# Minibinder design against a Sigma-70 family RNA polymerase sigma factor from Clostridiales bacterium

Target sequence: MQEIAHEFSPGVAKMDDNRREHVNRLMLQYEKDMLKLCYIYLRDYDLAQEALQESFLKVYTRFGTYRGEAAEKTWLTSIVANTCKDILRSAWFRNRQLHVSLDSLPSSFPPPDETQLDLMAAIMNLPVKSREVIQMKFQHGLSNEEIARVLHVTPTAVSKRIRKACSRLKQTLEGGSRNE

Starting binder: MTKAEEVLIAAALAVYNYQMDVYMVRVAPPGVLSPEEKKEKIKELQKKYNKILNQLRKEFKEAT

All structures and binding outcomes described here are computed predictions, not measurements.

## Toward the two ends of binder helix 1

In the presence of I9W, predicted binding appears diminished. The binder's Ile9 rests against target Phe138 and Cys166, whereas the tryptophan variant cannot be placed reliably. The indole ring may be too bulky for this spot.

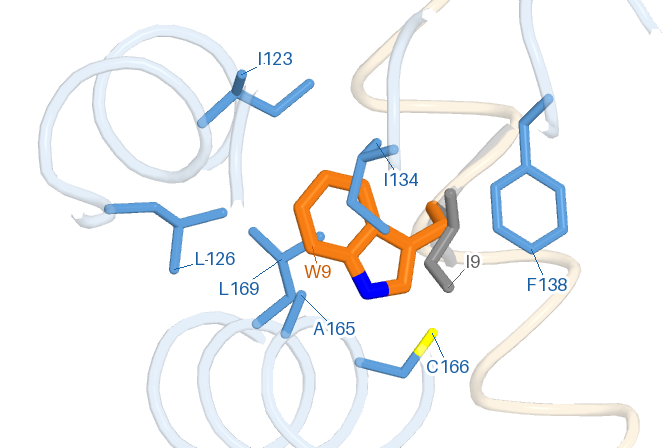
I9W laid onto the earlier design's pose near target Ile134, Phe138 and Cys166, with the old side chain gray, the new one orange and target residues blue. These views use one predicted model apiece and draw its polar contacts as dashes; the discussion ignores those that don't recur across predictions.

The next step changes the binder by R26Q, and the model predicts an enhancement. Arg26 only grazes target Ser108, while the shorter, neutral glutamine forms a hydrogen bond with it, which may account for the gain. This variant becomes the current lead.

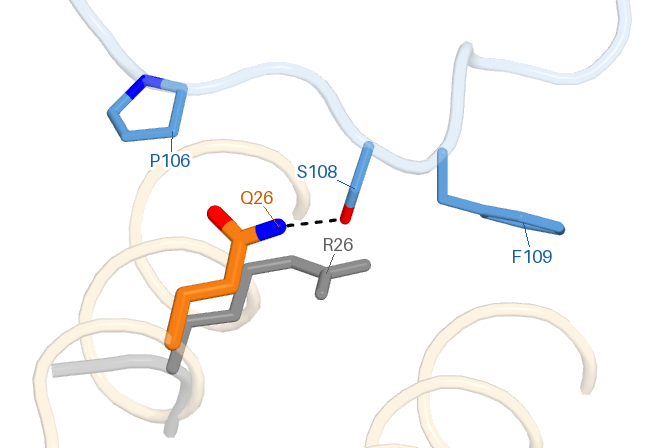
R26Q beside target Pro106, Ser108 and Phe109.

L8N on the binder sends computed binding down relative to the current lead. Leu8 lies against target Lys170 and Leu173, and with asparagine the binding mode becomes uncertain. A small polar amide is probably a poor partner for a leucine and the hydrocarbon stem of a lysine.

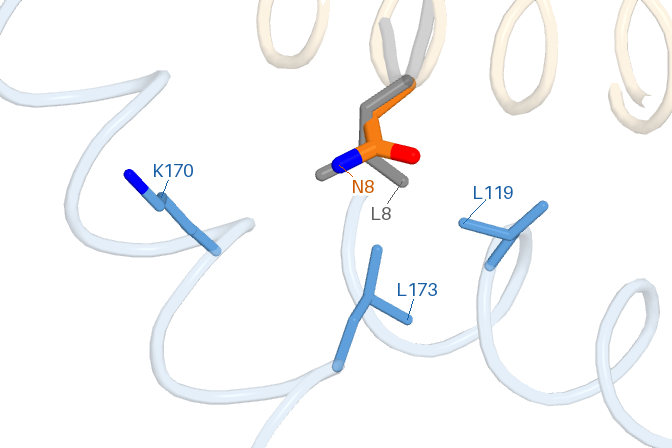
L8N superimposed on the earlier design's pose, with target Leu119, Lys170 and Leu173.

The expected consequence of V27I is weakened binding. Both valine and isoleucine touch target Tyr45, but elsewhere binder Leu13 loses target Ile123 and binder Asn17 stops leaning on target Lys36. The extra carbon finds no new partner and may nudge the helix out of place.

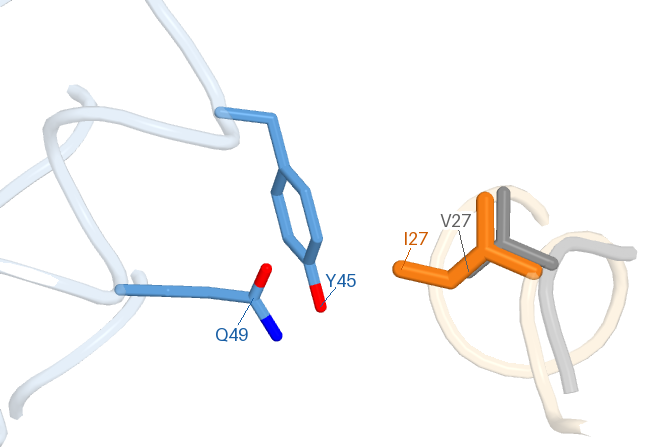
V27I near target Tyr45 and Gln49.

## The central face of helix 1

With L13I, modelled binding appears reduced. The binder's Leu13 sits among target Ile123, Ile134 and Phe138, and its isomer yields no dependable complex. Since both are hydrophobic, shape is the likely cause: isoleucine branches right next to the backbone and may fit this part of the helix less well.

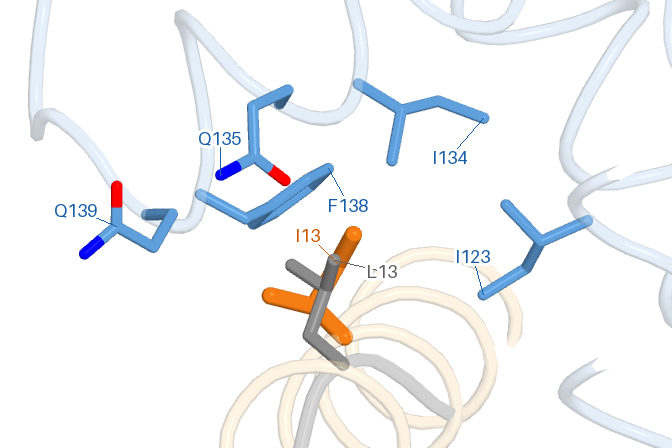
L13I among target Ile123, Ile134, Phe138 and Gln139.

The binder is next changed by N17S, and a severe impairment is predicted. Asn17 lies against target Lys36 and hydrogen-bonds to target Gln139. The serine variant has no well-defined placement, perhaps because its side chain is too short to serve both partners.

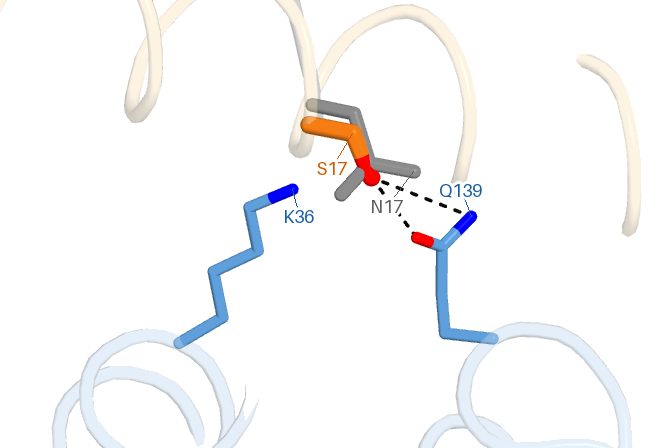
N17S with target Lys36 and Gln139.

I9E takes computed binding far below that of the current lead. Here the binder's Ile9 nestles against target Ile134, Phe138 and Cys166, and glutamate leaves the docking unresolved. Burying a charge in such nonpolar surroundings is probably costly. Together with the tryptophan result, this suggests a need for a medium-sized hydrophobic residue.

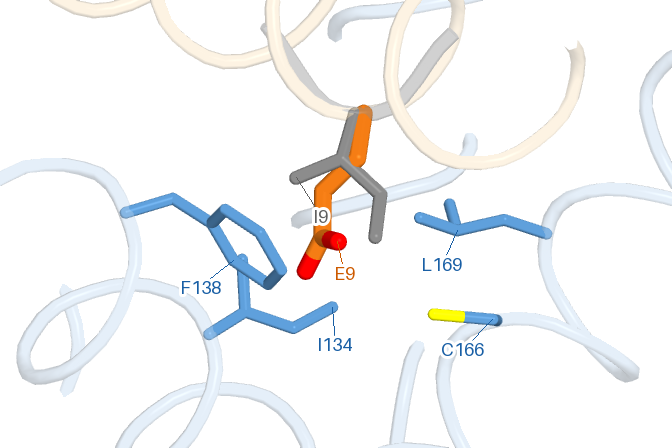
I9E overlaid on the earlier design's pose, with target Ile134, Phe138, Cys166 and Leu169.

The predicted consequence of N17D is much weaker binding. Aspartate matches the size of the binder's Asn17 and could in principle pair with target Lys36, yet no trustworthy complex emerges. In this background, the neutral amide's hydrogen bond to target Gln139 may be hard to give up.

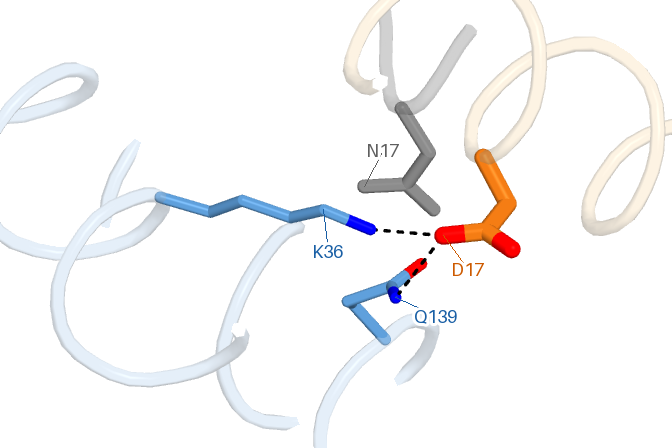
N17D between target Lys36 and Gln139.

In the presence of M20Y, modelled binding appears greatly enhanced. The binder's Met20 touches target Lys36, Tyr39, Tyr45 and Leu105. Tyrosine keeps Lys36 and Tyr45 and adds Lys32, its broad ring plausibly suiting the lysine stems and the aromatic neighbor.

The whole binder also shifts. Its Leu8 gains target Cys166 and Leu169, its Val15 trades target Gln116 for Ile123, its Leu13 leaves Ile123, and its Tyr16 loses a hydrogen bond to the backbone of target Lys36. The gain may therefore owe something to the new seating as well as to the ring. M20Y joins R26Q in the current lead.

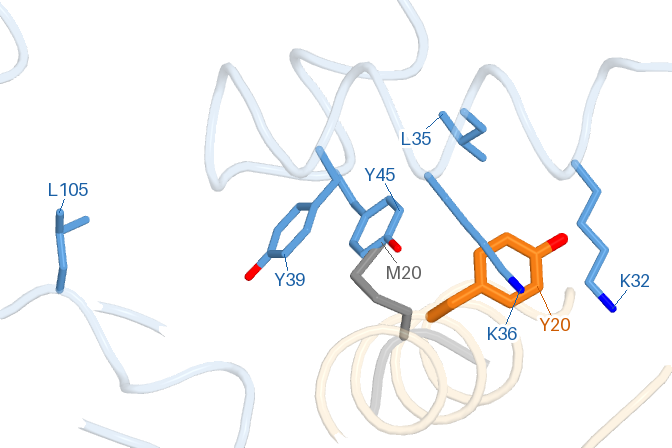
M20Y with target Lys32, Lys36, Tyr39 and Tyr45.

## The end of helix 2 and the target's hydrophobic patch

This step changes the binder by F60L, and the computed result is impaired binding. Phe60, on helix 2, covers target Lys170 and Leu173, while leucine merely brushes Leu173. The binder's Leu8 also loses that residue, suggesting that the larger ring helps hold this hydrophobic cluster together.

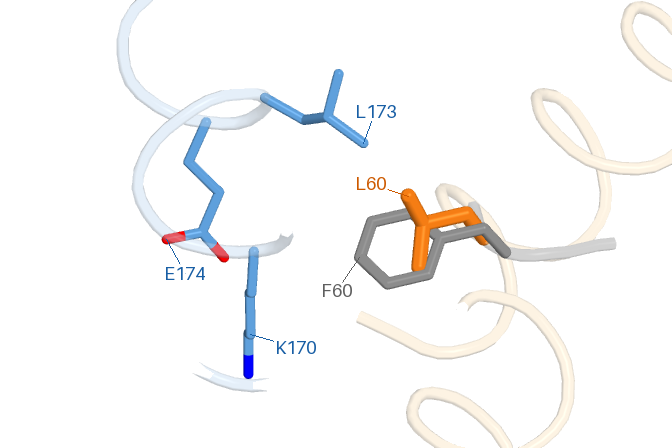
F60L near target Lys170, Leu173 and Glu174.

A12F moves predicted binding up from the current lead. Ala12, on binder helix 1, reaches only target Ile123. Phenylalanine also reaches target Ile40, Leu126, Arg131 and Ile134, apparently filling a largely nonpolar hollow that alanine leaves vacant.

Nearby, binder Tyr16 gains contact with target Tyr39 and Met124, and binder Gln19 forms a hydrogen bond to Tyr39. In exchange, binder Tyr18 leaves target Met120, binder Gln46 loses its hydrogen bond to the backbone of target Pro111, and binder Asn50 leaves target Pro112. A12F is carried forward in the current lead.

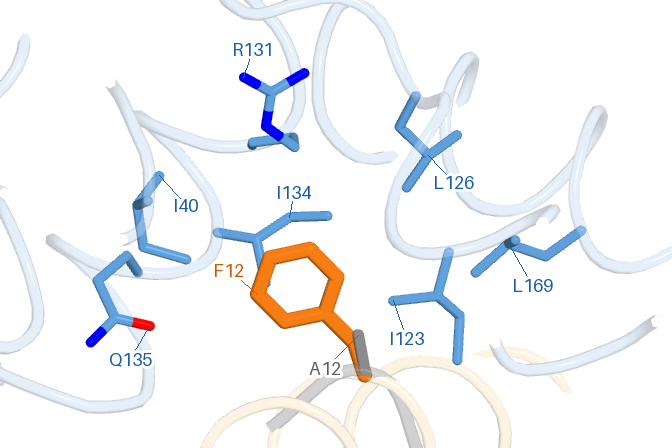
A12F among target Ile40, Ile123, Leu126, Arg131 and Ile134.

The expected consequence of K61R is preserved binding. Lys61, near the end of binder helix 2, hardly reaches target Ser177, and arginine makes no lasting contact. Swapping one positive residue for another at the fringe seems to matter little, and the current lead keeps lysine.

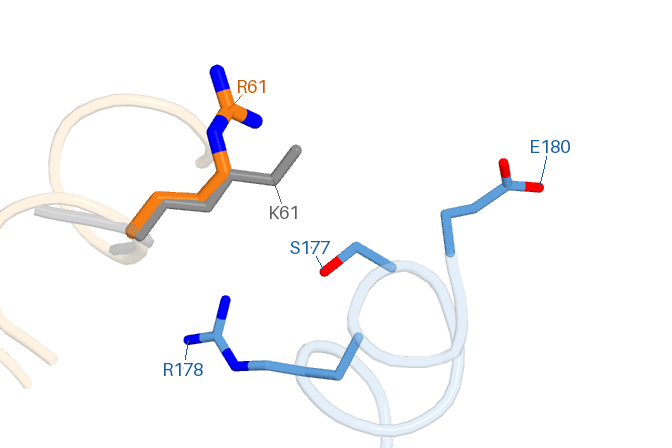
K61R near target Ser177, Arg178 and Glu180.

## The middle turns of helix 1

With L13Y, predicted binding appears essentially unaffected. The binder's Leu13 now rests on target Phe138 and Gln139. Tyrosine keeps both, adds target Ile134 and Gln135, and hydrogen-bonds to Gln135 and to the backbone of Ile134 and Gln139. However, binder Asn17 loses its hydrogen bond to Gln139. That loss, or the cost of stripping water from the new polar contacts, may offset the gains. Leucine stays.

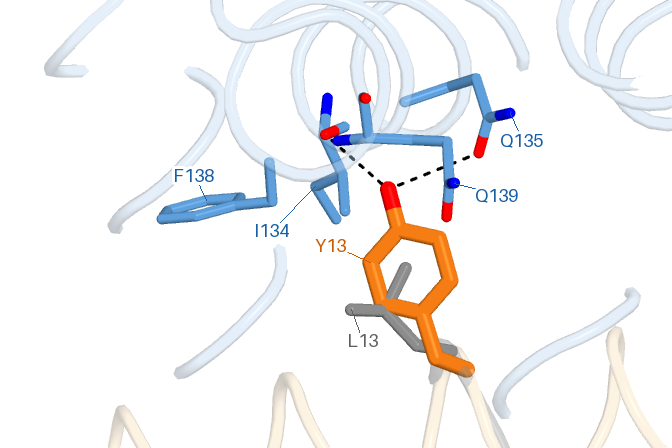
L13Y with target Ile134, Gln135, Phe138 and Gln139.

The binder is then changed by Y16F, with about no net effect on modelled binding. Phenylalanine retains Tyr16's contacts with target Tyr39, Ile40, Ile123 and Met124 and adds Arg131, while binder Asn50 regains target Pro112. The ring seems to do the work here, with the hydroxyl dispensable. The mutation is not adopted.

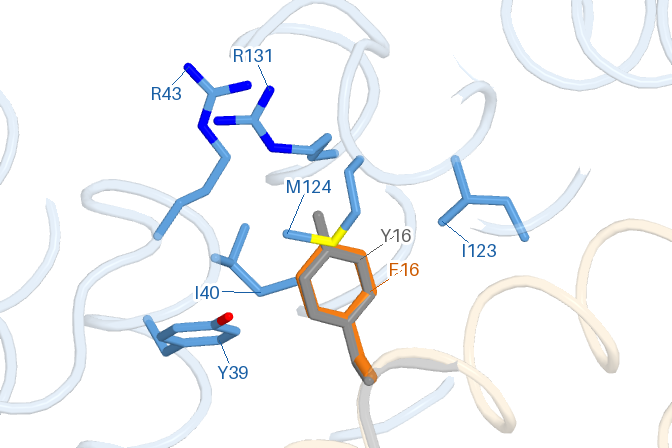
Y16F among target Tyr39, Ile40, Ile123, Met124 and Arg131.

N17D, tried again now that the binder carries Tyr20 and Phe12, leaves computed binding roughly level with the current lead. Asn17's hydrogen bonds to target Lys36 and Gln139 give way to a salt bridge with Lys36. The same mutation was very damaging earlier, so the shifted, better-anchored interface may accommodate the charge more easily, though neither intervening mutation can be singled out. Asparagine is retained.

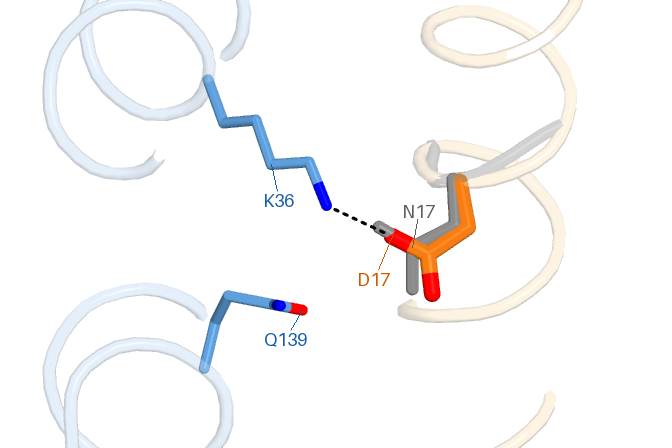
N17D in the later background, with target Lys36 and Gln139.

The predicted consequence of Y18W is little change in binding. Like the binder's Tyr18, tryptophan hydrogen-bonds to the backbone of target Pro110 and lies on Pro111 and Pro112. It also reaches target Met120, but binder Leu8 loses target Leu173, binder Gln19 loses its hydrogen bond to target Ser107, and binder Gln46 leaves Pro112. These changes may cancel out, and the current lead keeps tyrosine.

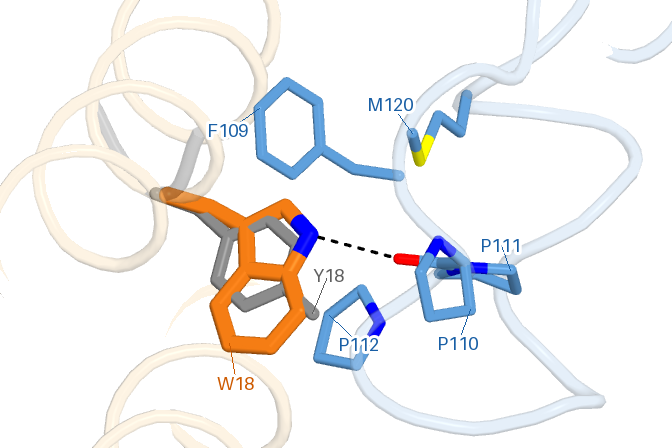
Y18W against target Pro110, Pro111, Pro112 and Met120.

## The resulting complex

The best design overall carries A12F+M20Y+R26Q. It is predicted to bind far better than the starting binder, and its interface is modelled with confidence.

Final binder: MTKAEEVLIAAFLAVYNYQYDVYMVQVAPPGVLSPEEKKEKIKELQKKYNKILNQLRKEFKEAT

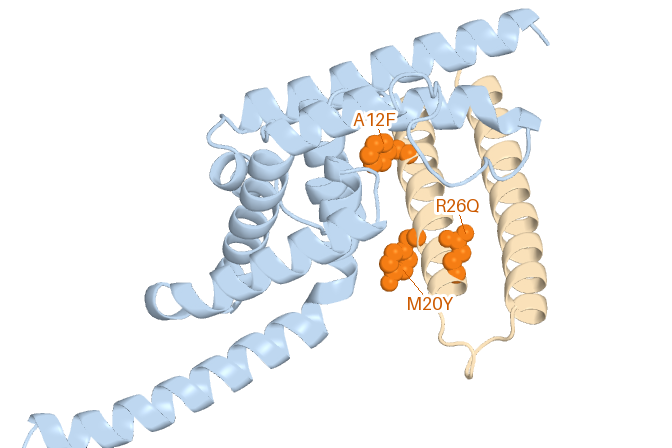
The whole final complex, with the target pale blue, the binder pale orange and the side chains that differ from the start as orange spheres.

## What this target wants from a binder

The predictions favor a long helix with a hydrophobic face, anchored by aromatic rings. Binder Tyr20, which brings the largest predicted gain, lies against target Lys32, Lys36 and Tyr45. Binder Phe12 fills the hollow around target Ile40, Ile123, Leu126 and Ile134. Beside it, position 16 accepts either tyrosine or phenylalanine.

Binder positions 8 and 9 suit medium-sized aliphatic residues, facing the target surface from Ile134 and Phe138 to Cys166 and Leu173. Position 13 takes leucine or, in the later design, tyrosine. On helix 2, phenylalanine is preferred over leucine at position 60 to cover target Lys170 and Leu173.

Among the polar contacts, asparagine is the safest choice at binder position 17, between target Lys36 and Gln139, since aspartate is tolerated only in the later background. Position 18 accepts tyrosine or tryptophan against the target's proline-rich loop. Glutamine is favored over arginine at position 26, although its hydrogen bond to target Ser108 is not among the final contacts. Binder Gln19, Tyr23, Asn50, Asn54 and Arg57 also form hydrogen bonds, but no step tests them.

The predictions argue against a small polar residue at binder position 8, a charge or a very large ring at 9, isoleucine at 13 or 27, and serine at 17, all tested before the binder shifted. Added bulk is favored where there appears to be room to fill, and extra contacts bring little when others are lost in exchange.